A binder for this site on the nucleotidyltransferase domain-containing protein from Cryptosporangium faced a surface with few chemical handles. An alanine- and valine-rich helix lay beside a short, largely nonpolar strand, offering shallow hydrophobic relief, some exposed backbone and little charge.

Target sequence: MPPPLPPRVAAAVAATVADLVADGTSGVVLLGSQSRGDAHEHSDVDLVALGNGPEYIHRQLGGLLMSVSWRTADAVRASFADPKLAGSTVPGWRAAVILHDAEGAANELSAEAGAWRWSDIEGPRRAWIAGQMTGRAEVVQRLVGSLAAGRRTTAAVTRNRLATRLPFVAAVHHRILYASEHQLFELVADAMGPAWRRSQDSALGLRGEQLADSCRAALGLYAQLAPVVEPYLNPDQQAVVRSAAELAWAAQHAA

The starting design was a 65-residue minibinder with two helices joined by an acidic loop.

Starting sequence: MSFREFLILLLPVLIRSMKRLIRSYKKSKDDDDDDNDDEKRERFMRKLRNYMRAIAQTKRMLRAS

In silico complex, binder last:
């Protein structure tokens, strides 16, 4: 059952739908207000207009911030096939409120999201996990080097790259579907266990630790995830990831 | 607000917008030379058709809900 819209939101949405209809838009859907890191904290309304549109639109209507993005049906389907996106776009489209659907495409996409399973993209899923872990080996080396050199700004930035990426890799490994970043981090911590949760919180700065300890926690995320995802790796990737995991472990436990 | 209540809100907005389009086109036609009117007429006809389709669909969805 779709959630009720406040009257003020409903009026702004209706006006926007009318404008989009006049311009020939064949479908309009309302998606959840939570974003994967690009939404305004107070943005409650995200609309997707089906088709090729000119550009991303932000509107202030009735005291409300609204965003309209244009996506072709093929682009939406591509997001279901992309391991980095599917965990959020699939549940987003399952929960989509169809406001206009002149050609049936919005209903088709919603039904496709409903039937979707992680097994539909198993090959891409495995490859993405392997690629991310392999590529993050360089980030591990940079963080260790920055700590050793006393380069605090570089260490903080590099820590953030691990802390914000590795939980998403773990989520794809665990086949997690999520409605928000908050939910993703909680579900990953639940799936990976208490040692991961402690490292995740520390790497994100939530435990009030000094920078060096927070950086070591981020290295700990890599060290914990590497053996979990090893089955996805080919031999060359295994060599890279094992070496980085050993480095991360050593640095994590150094005084 | 339920989806049915949203459709009840949307229908008059579509109708008013369509009426505004028609009034605007009539005013534009009265002021104009004929030279560029084919493009204006086709754009008007496309938008009018789009509103009519959306109004019909909204009415169908209200009957079904």
């Amino acid at each position: 059952m779709p959630p009720p819209l406040p009257p003020r939101v409903a009026a702004a949405v209706a006006a926007t739908v009318a404008d989009l209809v006049a311009d020939g838009t064949s479908g309009v859907v309302l998606l959840g207000s939570q974003s994967r890191g690009d939404a305004h904290e107070h943005s409650d309304v995200d609309l997707v207009a089906l088709g090729n549109g000119p550009e991303y639109i932000h509107r202030q209507l009735g005291g409300l911030l609204m965003s309209v993005s244009w996506r072709t049906a093929d682009a939406v389907r591509a997001s279901f096939a992309d391991p980095k996106l599917a965990g959020s776009t699939v549940p987003g489209w399952r929960a989509a409120v169809i406001l206009h659907d002149a050609e049936g495409a919005a209903n088709e996409l919603s039904a496709e999201a409903g039937a979707w399973r992680w097994s539909d993209i198993e090959g891409p899923r495995r490859a993405w996990i392997a690629g991310q872990m392999t590529g993050r080996a360089e980030v591990v080396q940079r963080l260790v080097g920055s700590l050793a050199a006393g380069r605090r700004t570089t260490a903080a930035v590099t820590r953030n790259r691990l802390a914000t990426r590795l939980p998403f890799v773990a989520a794809v490994h665990h086949r997690i579907l999520y409605a928000s970043e908050h939910q993703l981090f909680e579900l990953v911590a639940d799936a990976m266990g208490p040692a991961w949760r402690r490292s995740q919180d520390s790497a994100l700065g939530l435990r009030g630790e000094q920078l060096a300890d927070s950086c070591r926690a981020a290295l700990g995320l890599y060290a914990q995830l590497a053996p979990v995802v090893e089955p996805y790796l080919n031999p060359d990737q295994q060599a890279v990831v094992r070496s980085a995991a050993e480095l991360a472990w050593a640095a994590q436990h150094a005084a | 607000m339920s989806f049915r209540e949203f459709l009840i809100l949307l229908l008059p907005v579509l109708i008013r917008s369509m009426k505004r389009l028609i009034r605007s086109y009539k005013k534009s036609k009265d002021d104009d030379d004929d030279d560029n009117d084919d493009e204006k007429r086709e754009r008007f006809m496309r938008k009018l058709r789009n509103y009519m389709r959306a109004i019909a669909q909204t009415k169908r969805m209200l009957r079904a809900s």

Binder helix 1 laid F6, L9, L10, V13 and L14 along the target helix from A10 to A18, while F3 reached target I98 and L99. Binder helix 2 met target V21, A22 and D101. Nothing here was measured: all structures and binding effects were computational predictions. Each step was compared with the working design, the best obtained up to that point.

## Step 1: positions 3, 10 and 54

Binding was evaluated for F3->W + L10->I + A54->I, which was predicted to hurt it severely. Binder F3 had rested on target I98 and L99, L10 on A14 and V17, and A54 on V21. The variant could not be placed reliably, so its contacts were unknown. Added bulk or branching may have crowded the shallow surface, but no single substitution could be blamed.

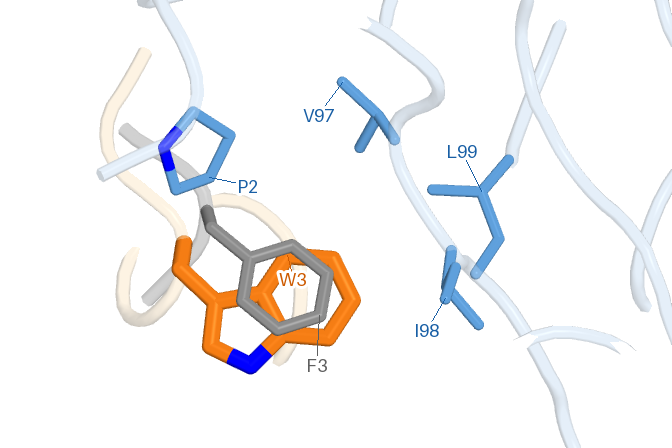
F3->W near target P2, V97, I98 and L99, with the old side chain gray, the new one orange and target residues blue. Only one of the repeated predictions is pictured each time, with dashes for its possible hydrogen bonds; the text goes by what most predictions agree on, which may be fewer bonds.

## Step 2: position 51

What Y51->E did to predicted binding was weaken it. The tyrosine on binder helix 2 had covered target A22, and the glutamate variant gave no dependable bound structure. A carboxylate is costly to strip of water, and an alanine methyl group probably offered nothing in return.

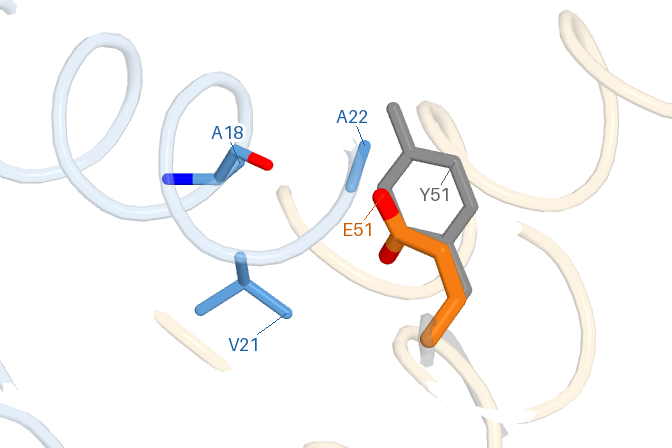
Y51->E beside target A18, V21 and A22.

## Step 3: positions 9, 50 and 57

The L9->M + N50->L + Q57->D variant was predicted to bind less avidly than the working design. Binder L9 had lain against target A10, A11 and A14, N50 had touched V21, and Q57 had hydrogen-bonded to the backbone of D101. The new binding arrangement was uncertain. An aspartate near D101 might have been repelled, though the other substitutions could equally have been responsible.

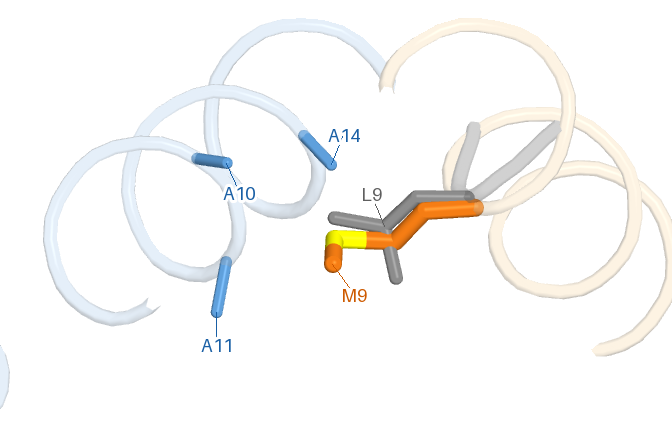
L9->M near target A10, A11 and A14.

## Step 4: positions 9 and 10

L9->F + L10->I hurt predicted binding. On binder helix 1, F9 kept the leucine's contacts with target A10, A11 and A14, and I10 still met A14 and V17. Unchanged partners did not explain the loss, although leucine may simply have fitted better at one or both positions. The starting design remained the working design.

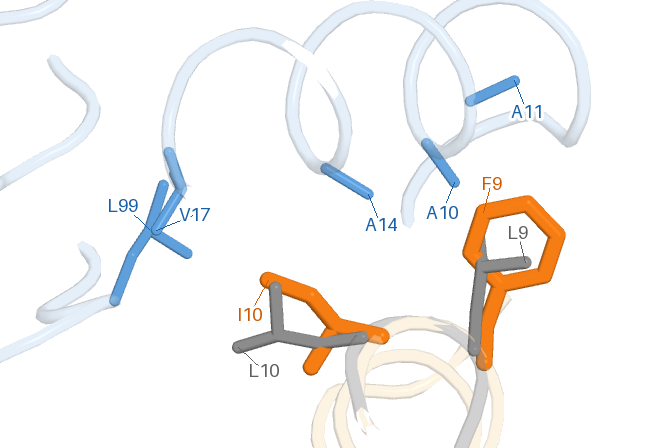
L9->F + L10->I against target A10, A11, A14, V17 and L99.

## Step 5: position 57

The computed effect of Q57->L was to strengthen binding. On binder helix 2, the glutamine's hydrogen bond to the target D101 backbone gave way to leucine packing against A102, while binder K47 lost contact with target A22. An exposed hydrogen bond competes with water, so covering nonpolar surface plausibly paid better. L57 was carried forward.

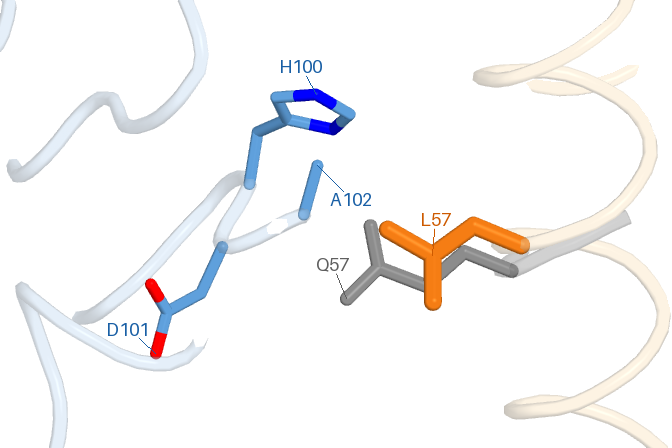
Q57->L beside target H100, D101 and A102.

## Step 6: position 61

The M61->R variant was expected to bind about as well as the working design. The methionine, late in binder helix 2, had no persistent partner, and the arginine only grazed target I98, L99, H100 and D101. That was apparently too little to matter, and the substitution was not kept here.

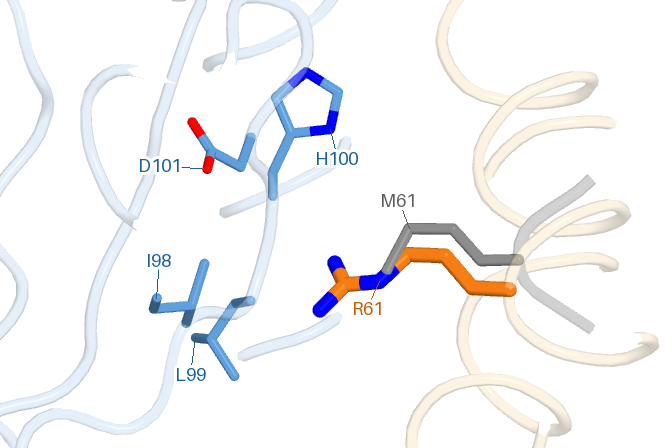
M61->R near target I98, L99, H100 and D101.

## Step 7: positions 36, 39 and 61

N36->G + E39->A + M61->R neither helped nor hurt predicted binding. Binder positions 36, in the loop, and 39, in helix 2, stayed clear of the target before and after. R61 again brushed target I98 through D101, so the interface gained nothing firm.

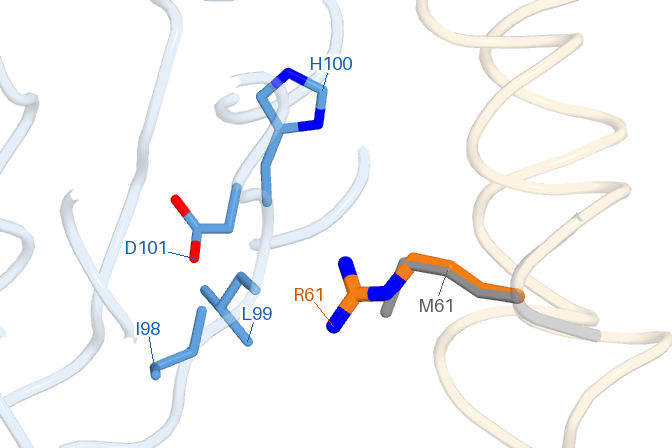
M61->R, from the combined variant, near target I98 through D101.

## Step 8: positions 35 and 61

What D35->G + M61->R did to modelled binding was strengthen it. Neither aspartate nor glycine at binder loop position 35 engaged the target, and R61 only skimmed target I98, L99 and H100. Since R61 alone had been neutral, the glycine seemed to matter, at least alongside it. The contacts did not show why; a more flexible or less acidic loop was one possibility. Both substitutions entered the working design.

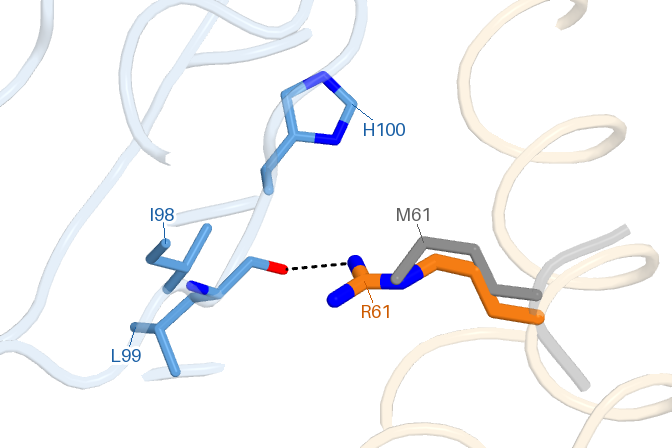
M61->R alongside target I98, L99 and H100.

## Step 9: positions 19, 26 and 39

The K19->E + K26->R + E39->A variant was expected to bind much as the working design did. None of these binder helix positions held a contact with the target in either form. Binder K47 returned to target A22, without evident benefit, and nothing was kept.

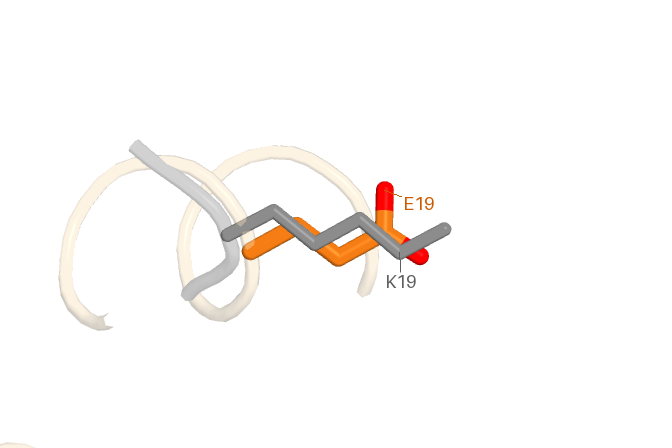
K19->E, with no target residue close enough to be drawn.

## Step 10: positions 3 and 10

Binding was evaluated for F3->L + L10->T, which left the prediction about level. Binder F3, by now only lightly touching target P2, I98 and L99, became a leucine grazing V97 and I98. The smaller, polar T10 lost target V17 and hardly reached A14. Meanwhile, binder M1 settled on target L5 and R61 hydrogen-bonded to the I98 backbone, perhaps offsetting the thinner packing. The pair was set aside.

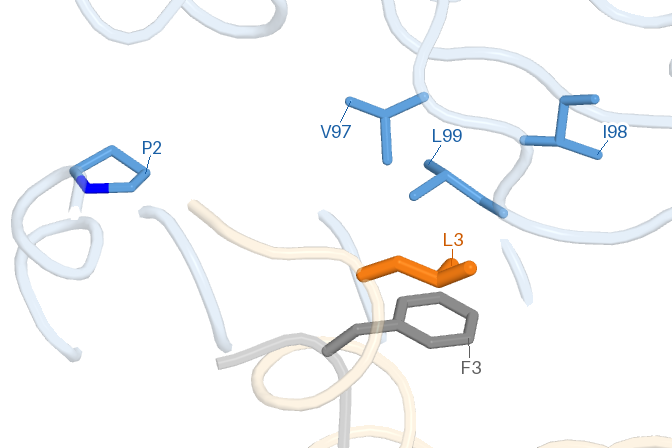
F3->L near target P2, V97, I98 and L99.

## Step 11: positions 10 and 51

L10->Y + Y51->F left computed binding essentially as it was. Binder Y10 added target A18 to the leucine's partners, A14 and V17, and F51 still covered A22 without the hydroxyl. Binder F3 gained target V97, R53 met A102 and R61 bonded to the I98 backbone, but L9 lost A14. Broader contact brought no net advantage, and the working design stood.

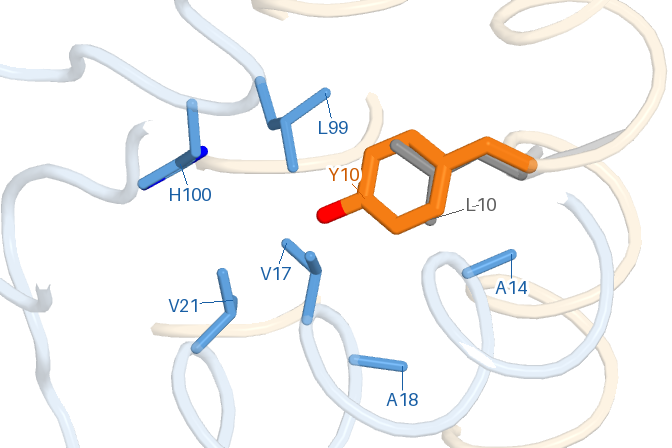
L10->Y among target A14, V17, A18, V21, L99 and H100.

## Step 12: positions 11, 51 and 60

The L11->V + Y51->L + R60->A variant was predicted to bind more avidly than the working design. Binder L51 took over the contact with target A22, while positions 11 and 60 had no stable target partner before or after. Binder F3 gained target V97, F6 gained A10, and R61 hydrogen-bonded to the I98 backbone. With the glutamate and phenylalanine results, this suggested that A22 suited a neighbor with a nonpolar body, though leucine's own contribution was not isolated. All three substitutions were carried forward.

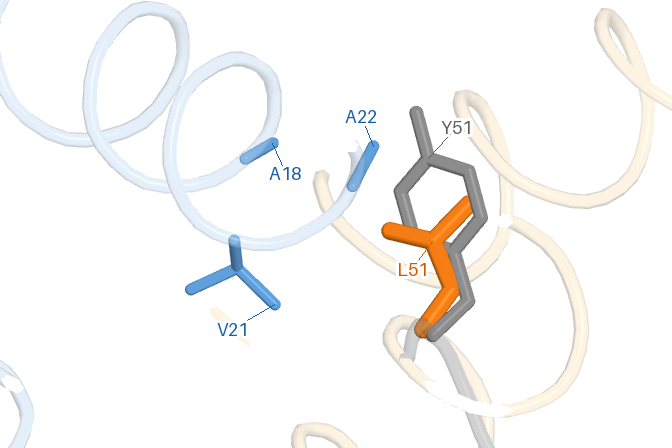
Y51->L beside target A18, V21 and A22.

## Step 13: position 62

L62->V neither helped nor hurt modelled binding. Neither side chain, near the end of binder helix 2, engaged the target. Binder F6 picked up target L5 while F3 lost I98, an apparently even exchange, and L62 stayed.

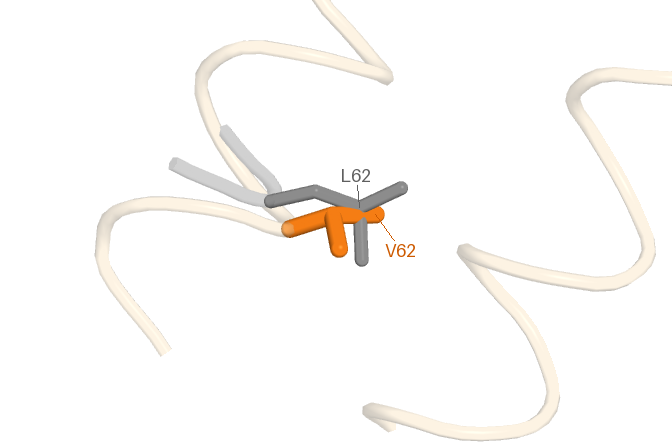
L62->V, with no target residue near enough to be shown.

## Step 14: positions 9, 50 and 53

What L9->I + N50->T + R53->M did to predicted binding was weaken it greatly. Binder L9 had sat against target A10 and A14, which isoleucine scarcely reached. N50 had contacted V21 and A22 and hydrogen-bonded to the A22 backbone, whereas the shorter threonine kept only V21. R53 had bonded to the target A102 backbone, but methionine held no contact. Loosening both helices together probably accounted for the loss, and the variant was dropped.

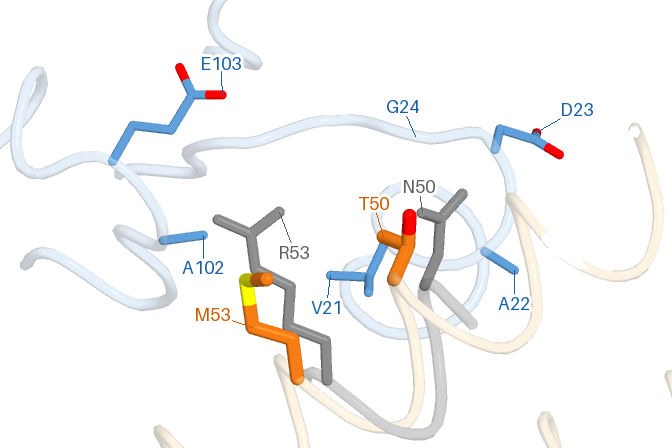
N50->T + R53->M near target V21, A22, D23 and A102.

## Step 15: positions 12, 19 and 53

The P12->E + K19->E + R53->Q variant was expected to bind more avidly than the working design. Binder positions 12 and 19 remained off the target. Q53 gave up the arginine's backbone hydrogen bond and merely brushed target A102, and binder F3 lost target I98. These contacts did not explain the gain. Replacing proline may have steadied helix 1, but that was not tested alone. All three substitutions were kept.

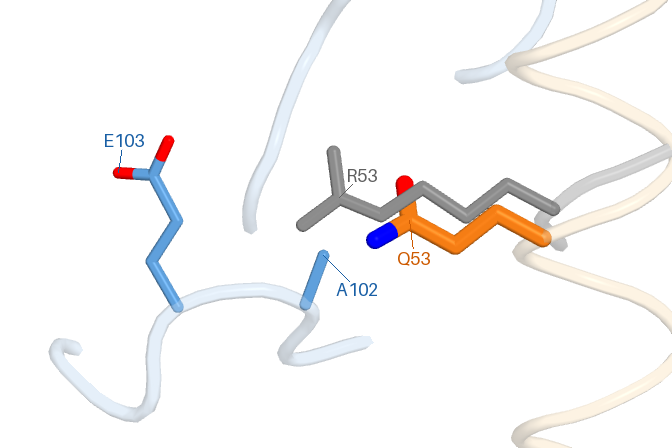
R53->Q near target A102 and E103.

## The resulting design

Step 15 gave the best design overall, predicted to bind far better than the start and with a confidently modelled interface. It carried L11->V + P12->E + K19->E + D35->G + Y51->L + R53->Q + Q57->L + R60->A + M61->R.

Final sequence: MSFREFLILLVEVLIRSMERLIRSYKKSKDDDDDGNDDEKRERFMRKLRNLMQAIALTKARLRAS

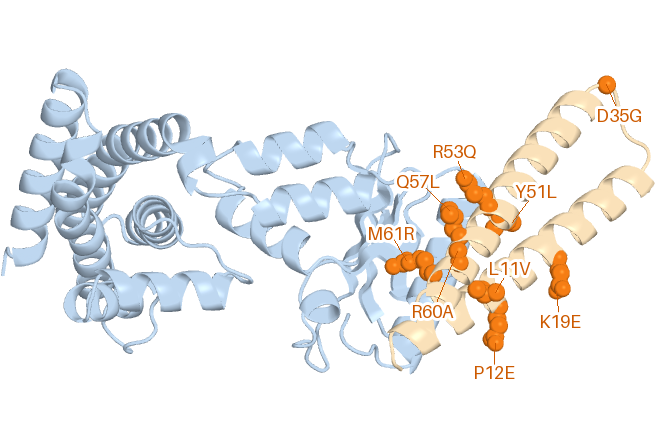
The final complex, with the target pale blue, the binder pale orange and side chains that differ from the start as orange spheres.

The predictions favored a nonpolar binder face, with F6, L9, L10, V13 and L14 covering the target helix from A10 to A18 and F3 meeting P2 and V97. On helix 2, they favored small A54 against target V21, leucine at 51 against A22 and, most directly shown, leucine at 57 against A102. Polar groups suited the margins: binder M1 paired its backbone with that of target L5, N50 bonded to the A22 backbone, R61 to the I98 and L99 backbone, and K47 formed a salt bridge with D23.

The predictions argued against glutamate at binder position 51. Every variant that replaced L9 or N50, or put isoleucine at 10 or 54, also fared worse, though always with other substitutions present. Position 10 otherwise tolerated threonine or tyrosine in combination, and the hydrogen bond from 53 appeared dispensable. Away from the interface, the favored designs had glycine at loop position 35 and, less certainly, no proline at 12.